The target is an N-acetyltransferase from Streptococcus parasuis.

Target sequence: MKDLNLVAEADGQLVGHILYVASEITADGIRLPSLTFGPFSISPEHRGRGCGQALLEHSMALAENSGAVLVAITGFPDYYSRFGFVKGKEVGIRYQEDPEADYFLVKLFRPEALDDRDWWFTDPPGYEVNEAELQVFDQTFSAKEKLVLPGQLGE

Starting binder: MIITLRDLLERLGLMDEDLEQLGRIVYRILYYYAGHSIPGNHPMTDEEKRRAAYITADEFIKELEN

Co-folded model of the target and the binder:
Amino acid sequence: MKDLNLVAEADGQLVGHILYVASEITADGIRLPSLTFGPFSISPEHRGRGCGQALLEHSMALAENSGAVLVAITGFPDYYSRFGFVKGKEVGIRYQEDPEADYFLVKLFRPEALDDRDWWFTDPPGYEVNEAELQVFDQTFSAKEKLVLPGQLGE
Amino acid sequence: MIITLRDLLERLGLMDEDLEQLGRIVYRILYYYAGHSIPGNHPMTDEEKRRAAYITADEFIKELEN
């Protein structure tokens, strides 16, 4: 998603990253646009200082303006509940991969769009990593010399 | 502050359209030393870091094509 691949900087350091991917929810052949995010990570040195909250809040404001009706994730309810995430099954949206999951969470931007239907979410194609291709990518770290970044080769 | 990955890569002179090269760049600048998963509130494993870098680079390149 344009503008939804975001990096946080603090104290001259890269301290966080969040990526949103386009997704959808479906009911009876009807499709509504949604977003999911992952990865979402914060540097250990900046845990508990509000960097994750700032990154998540900023990115969700952009996500709300994207036209998506919701954000759906897998995650710990305790952390995400204060950002308005609820269990999807409690609002009529079930995770196809585990329909009773307590770890499937949604933040509704447009709750009126859901009607009284039973909605389904599945991981979007953007997360369908070909495991053979990922394994080849992983081997580039184990079978090759450590990557030297451009502009850092002064040694 | 919060910037796009595109703006960061352009600032650092690290833009690359090759998936494997961009994936390594993302891994090194965002994940090699410091990744911590917020959903799990735990240090990321090397496998989680490599997967995160691959997914990020793949999505970035798809955005360039559109």

Every structure and every effect on binding described here is a computer prediction, not a measurement.

## Design 1: Leu14Ile

Should I expect Leu14Ile to leave predicted binding intact, or change it?

Prediction: Leave it intact. In a binder loop, Leu14 only grazes target Leu149, and isoleucine makes no lasting contact, so little seems to be at stake. The starting binder remains the parent sequence, the best so far and the base for the next swap.

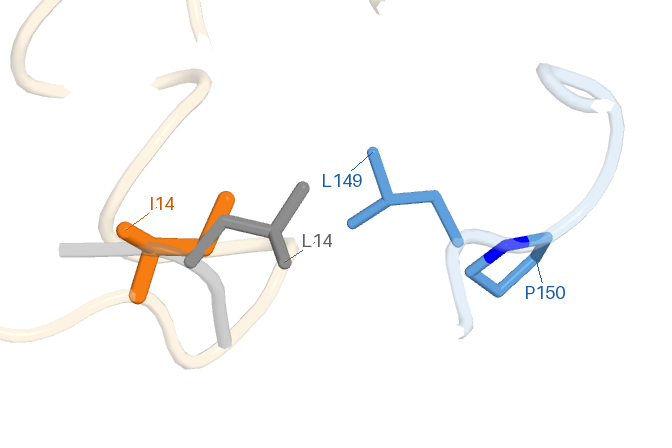
Leu14Ile, with the old side chain in gray, the new one in orange, and target Leu149 and Pro150 in blue. Each close-up shows one of several predicted models, with close polar atoms joined by dashes; only those that persist from model to model count as bonds in the text.

## Design 2: Ile25Leu + Glu59Gln

What does Ile25Leu + Glu59Gln do to predicted affinity?

Prediction: Leaves it about the same. In the binder's second helix, position 25 trades a glancing touch on target Leu147 for packing against Leu149. In the third helix, Gln59 keeps target Leu19, adds Val21, and moves its hydrogen bond from the target backbone at Met1 to Gly126. These exchanges may balance out, and neither swap is kept.

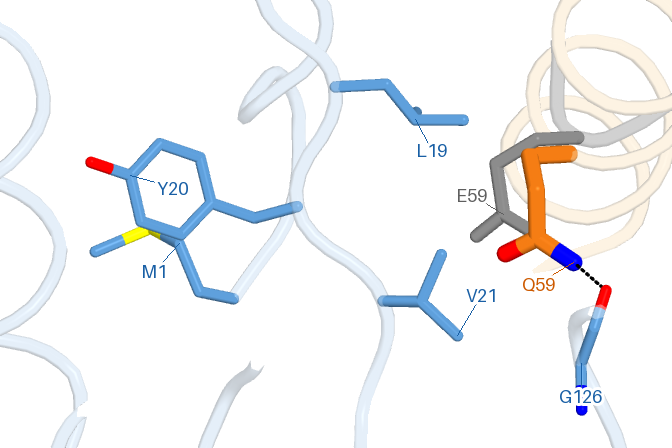
Glu59Gln with target Met1, Leu19, Val21 and Gly126.

## Design 3: Gly23Lys

Suppose Gly23Lys were present. Would the predicted result be a poorer binder?

Prediction: No, a better one. Gly23, in the second helix, hardly reaches target Phe137, whereas lysine rests against it. Binder Arg24 and Tyr27 also gain contact with Phe137, though a few contacts elsewhere disappear. Lysine's long hydrocarbon stem plausibly helps cover the aromatic ring. This becomes the parent sequence.

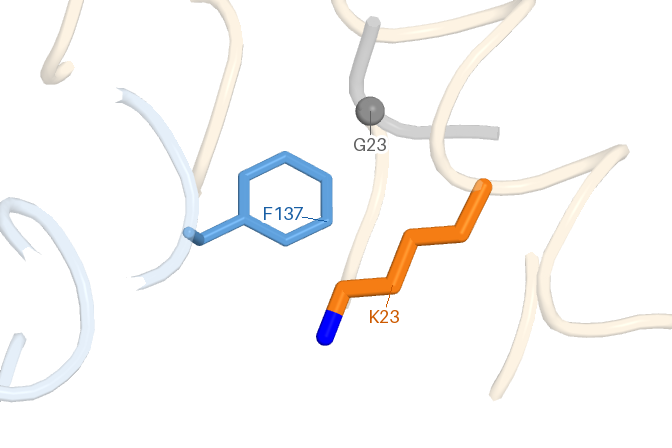
Gly23Lys beside target Phe137, with the old binder laid onto the new pose.

## Design 4: Tyr33Lys + Pro39Phe

Say we put Tyr33Lys + Pro39Phe into the binder. Gain, loss, or no real change in modelled binding?

Prediction: No real change. In the second helix, Lys33 keeps tyrosine's contact with target Leu14 but loses Leu149. In the binder's loop, Phe39 meets target Phe76 and Tyr80 just as proline does, so the aromatic ring finds no new partner. The parent sequence stands.

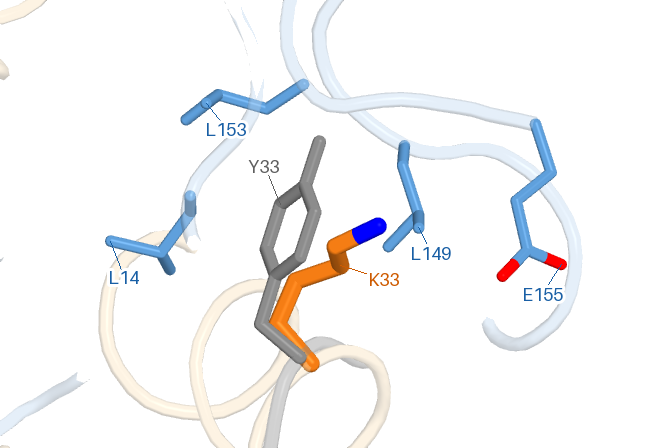
Tyr33Lys with target Leu14, Leu149, Leu153 and Glu155.

## Design 5: Arg50Phe + Glu59Asp

Does Arg50Phe + Glu59Asp raise predicted binding?

Prediction: It doesn't; it lowers it sharply. Both swaps lie in the third helix. Phe50 adds contact with target Leu134 but removes a positive charge beside Asp138, while the shorter Asp59 holds target Leu19 and loses Val21. Binder His36 and Ile38 also lose backbone hydrogen bonds to the target. Lost charge pairing or lost reach could be responsible, and neither swap is kept.

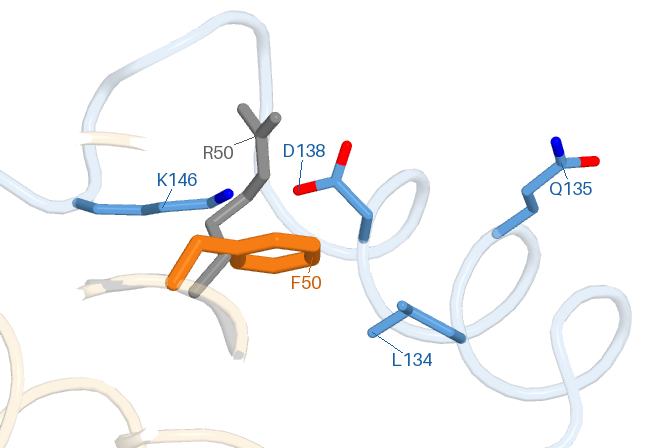
Arg50Phe with target Leu134, Gln135, Asp138 and Lys146.

## Design 6: Arg51Gln

Should I expect Arg51Gln to preserve computed binding, or change it?

Prediction: Preserve it. From the third helix, Arg51 forms a salt bridge with target Glu131, lies against Val129 and hydrogen-bonds to the Tyr127 backbone. Glutamine merely brushes target Leu134. The arginine's contacts seem dispensable, or gains elsewhere offset them. The parent sequence is unchanged.

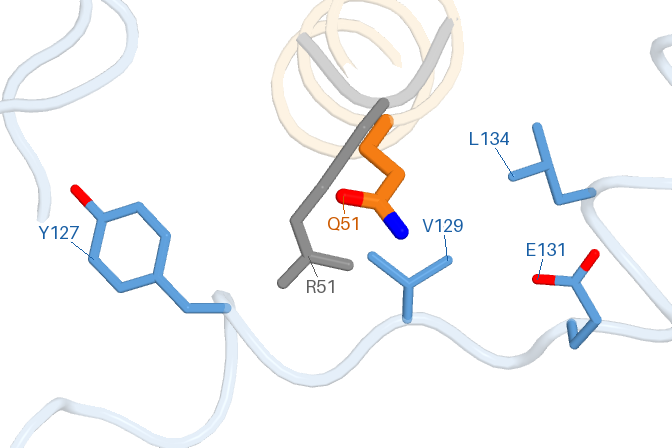
Arg51Gln with target Tyr127, Val129, Glu131 and Leu134.

## Design 7: Leu5Ala

What does Leu5Ala do to predicted affinity?

Prediction: Reduces it greatly. Leu5, at the start of the first helix, sits against target Asn5 and shares a backbone hydrogen bond with it. With alanine the binder cannot be placed reliably, so its new contacts are unknown. Leucine's nonpolar bulk may hold this segment in position. The swap is dropped.

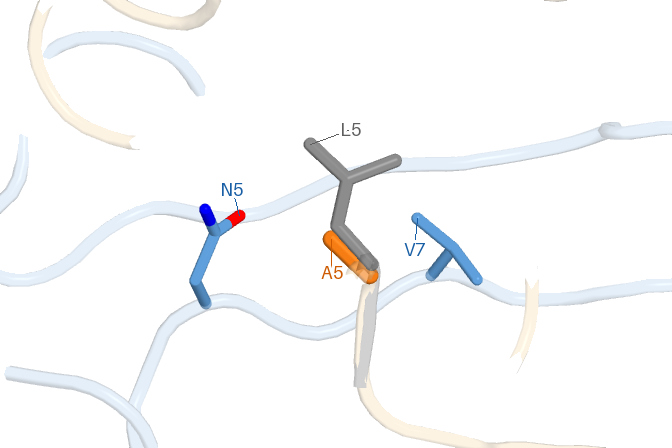
Leu5Ala with target Asn5 and Val7.

## Design 8: Ile2Ser

Suppose the binder carried Ile2Ser. Would it be expected to bind more poorly?

Prediction: No, about as well as before. On the binder's opening strand, Ile2 nestles among target Leu6, Ala8, Leu55 and His58. The small, polar serine gives up that packing for a hydrogen bond to His58, which may partly compensate. The parent sequence keeps isoleucine.

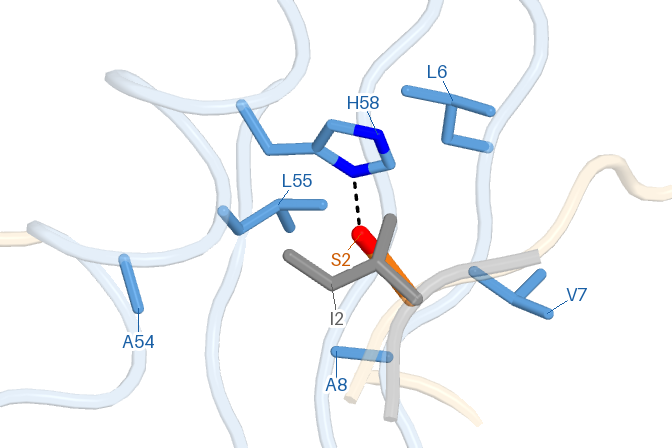
Ile2Ser with target Leu6, Ala8, Leu55 and His58.

## Design 9: Leu30Met + Ser37Tyr

Say we introduce Leu30Met + Ser37Tyr. Gain, loss, or no real change in predicted binding?

Prediction: Gain. In the binder's loop, Ser37 only skims target Phe40, while Tyr37 lies against target Ile42, Pro44 and Arg47 and pairs its backbone with Ile42. Nearby, binder Pro39 gains packing and Ile38 loses a backbone hydrogen bond. In the second helix, Met30 contacts target His17 as leucine does. The contacts suggest a role for tyrosine's broad ring, but neither swap is tested alone. Both enter the parent sequence.

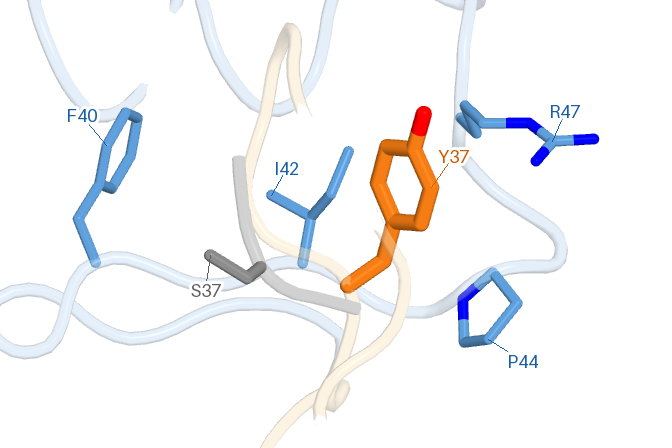
Ser37Tyr with target Phe40, Ile42, Pro44 and Arg47.

## Design 10: Thr4Trp

Does Thr4Trp raise modelled binding?

Prediction: It doesn't; binding is flat. On the opening strand, Thr4 touches target Asp3 and Leu6, and tryptophan touches target Leu4 and Leu6. The large ring apparently just exchanges one neighbour for another, and it is not carried forward.

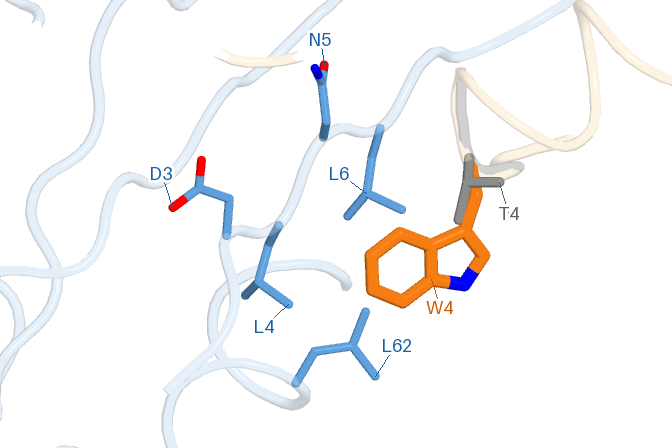
Thr4Trp with target Asp3, Leu4 and Leu6.

## Design 11: Ile2Trp

Should I expect Ile2Trp to leave predicted binding intact, or change it?

Prediction: Change it, for the worse. Tryptophan keeps this strand position's contacts with target Leu55 and His58 and adds Ala8 and Ala54, but loses Leu6. Since serine also loses Leu6 without penalty, excess bulk is the likelier cause. The parent sequence stands.

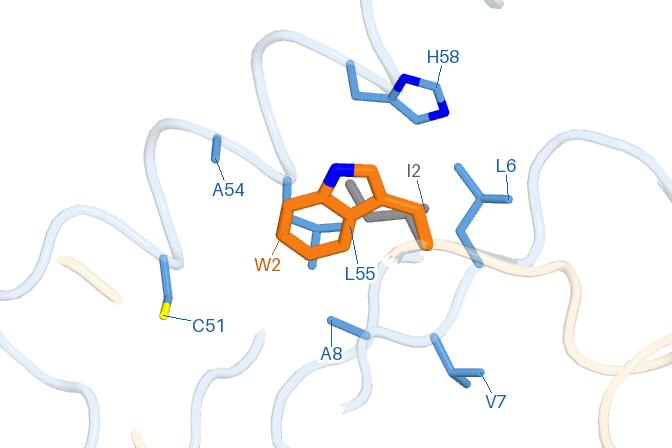
Ile2Trp with target Leu6, Ala8, Ala54, Leu55 and His58.

## Design 12: Lys62Asn

What does Lys62Asn do to computed affinity?

Prediction: Leaves it alone. Lys62, in the third helix, scarcely meets target Gly126, and the shorter asparagine has no stable partner on the target. The position looks peripheral, and the swap is not kept.

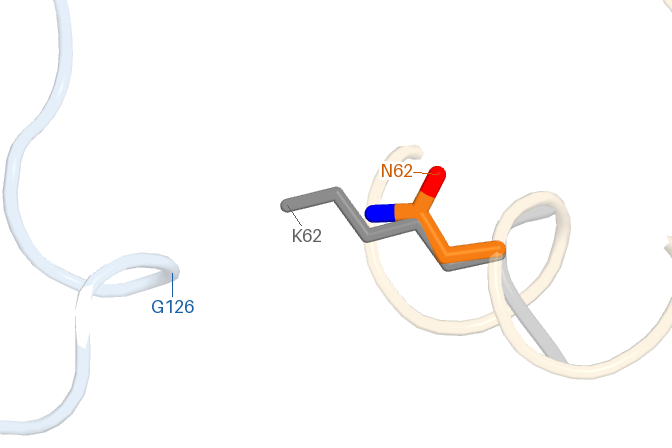
Lys62Asn with target Gly126.

## Design 13: Asn41Ser

Suppose Asn41Ser were present. Would the modelled binder be a poorer one?

Prediction: No, a better one. Neither asparagine nor serine at this binder loop position makes consistent contact with the target, so the contacts do not explain the gain. The swap joins the parent sequence.

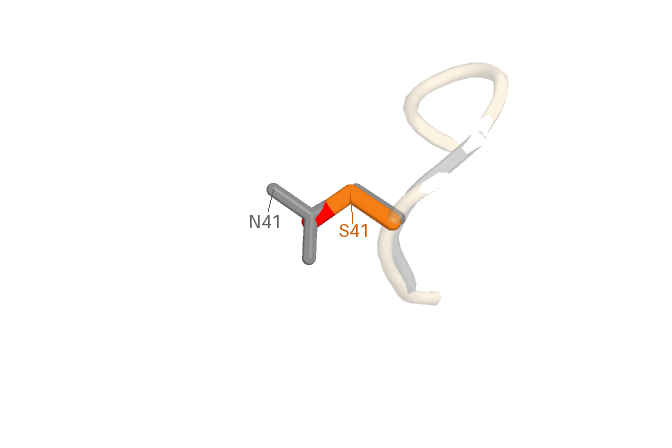
Asn41Ser, with no target residue close enough to be drawn.

## Design 14: Tyr27Ile

Say we build Tyr27Ile into the binder. Gain, loss, or no real change in expected binding?

Prediction: No real change. From the second helix, Tyr27 leans on target Phe137 and Phe141 and hydrogen-bonds to Asp138. Isoleucine retains only Phe137. That nonpolar contact may suffice, although contacts also shift elsewhere. The parent sequence keeps tyrosine.

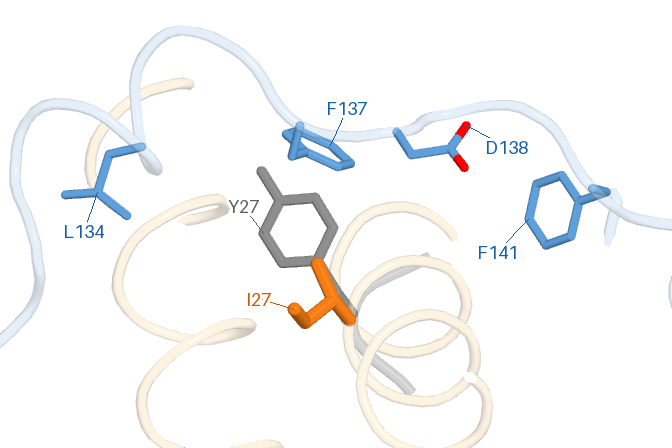
Tyr27Ile with target Leu134, Phe137, Asp138 and Phe141.

## Design 15: Leu5Ser + Met30Gln

Does Leu5Ser + Met30Gln raise predicted binding?

Prediction: It doesn't; it lowers it steeply. In the first helix, Ser5 keeps the backbone pairing with target Asn5 but replaces leucine's packing with further hydrogen bonds. In the second, Gln30 stays against target His17 and adds a hydrogen bond to it. Polar bonds appear to be a poor substitute for nonpolar bulk here. Leu5Ala makes position 5 the main suspect, though Gln30 may contribute. Both swaps are dropped.

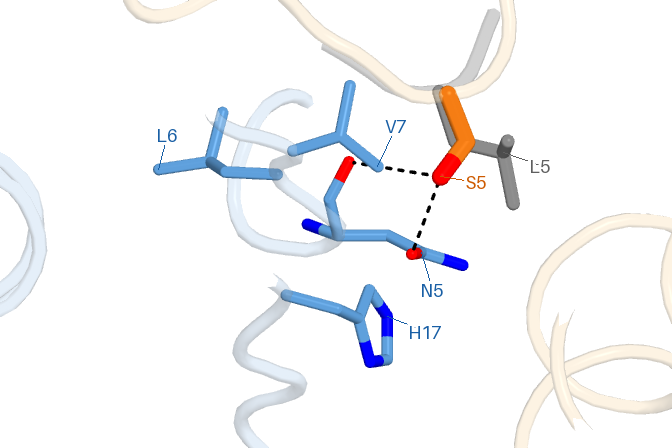
Leu5Ser with target Asn5, Leu6, Val7 and His17.

## Design 16: Arg24Lys

Should I expect Arg24Lys to preserve modelled binding, or change it?

Prediction: Preserve it. In the second helix, Arg24 lies against target Phe137 and Phe141 and hydrogen-bonds to Thr140. Lysine keeps the positive charge and only the Phe137 contact, which seems to be enough. The parent sequence is unchanged.

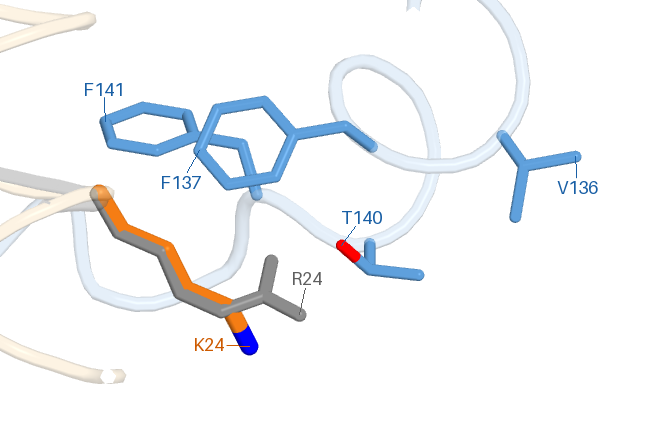
Arg24Lys with target Phe137, Thr140 and Phe141.

## Design 17: Thr4Glu + Arg28Glu

What does Thr4Glu + Arg28Glu do to predicted affinity?

Prediction: Leaves it much as it is. On the strand, Glu4 keeps target Leu6 and loses Asp3. In the second helix, reversing the charge at position 28 breaks the salt bridge to target Glu145, but glutamate keeps Phe141, reaches Lys146 and Leu147, and hydrogen-bonds to the Leu147 backbone. The new contacts may offset the loss. Neither swap is kept.

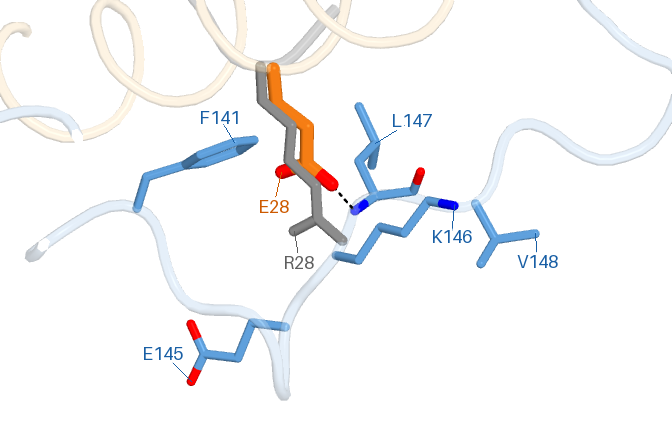
Arg28Glu with target Phe141, Glu145, Lys146 and Leu147.

## What this target wants

The best design carries Gly23Lys + Leu30Met + Ser37Tyr + Asn41Ser. It is predicted to bind far better than the starting binder, with a confidently modelled interface.

Final binder: MIITLRDLLERLGLMDEDLEQLKRIVYRIMYYYAGHYIPGSHPMTDEEKRRAAYITADEFIKELEN

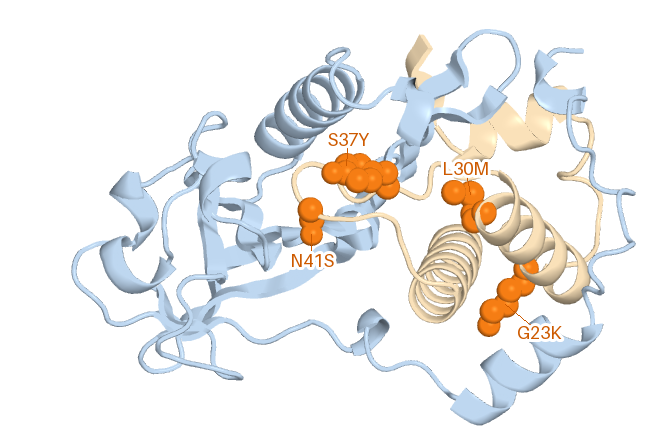
The whole final complex, with the target in pale blue, the binder in pale orange, and side chains that differ from the start as orange spheres.

The predictions favor a binder whose residues 1, 3 and 5 pair backbones with target Glu9, Val7 and Asn5. Binder position 5 appears to need nonpolar bulk such as leucine's. Position 2 accepts isoleucine or serine, and position 4 tolerates large or charged side chains.

In the second helix, they favor side chains with enough hydrocarbon to cover target Phe137: arginine or lysine at 24, and tyrosine or isoleucine at 27. Lysine is preferred to glycine at 23, although its own contact does not persist in the final model. Methionine at 30, against target His17, is favored together with tyrosine at 37, against target Ile42, Pro44 and Arg47. Serine is favored at binder position 41 for reasons that remain unclear.

In the third helix, Tyr54 and Ile55, never swapped, cover target Tyr127, Val129, Leu134 and Phe137. The predictions support keeping binder Arg50 beside target Asp138, and a side chain of glutamate or glutamine length at 59 to reach target Leu19 and Val21.

They argue against a small residue at 5, tryptophan at 2, and Arg50Phe combined with Glu59Asp. Extra hydrogen bonds or a bigger ring do not by themselves ensure better predicted binding.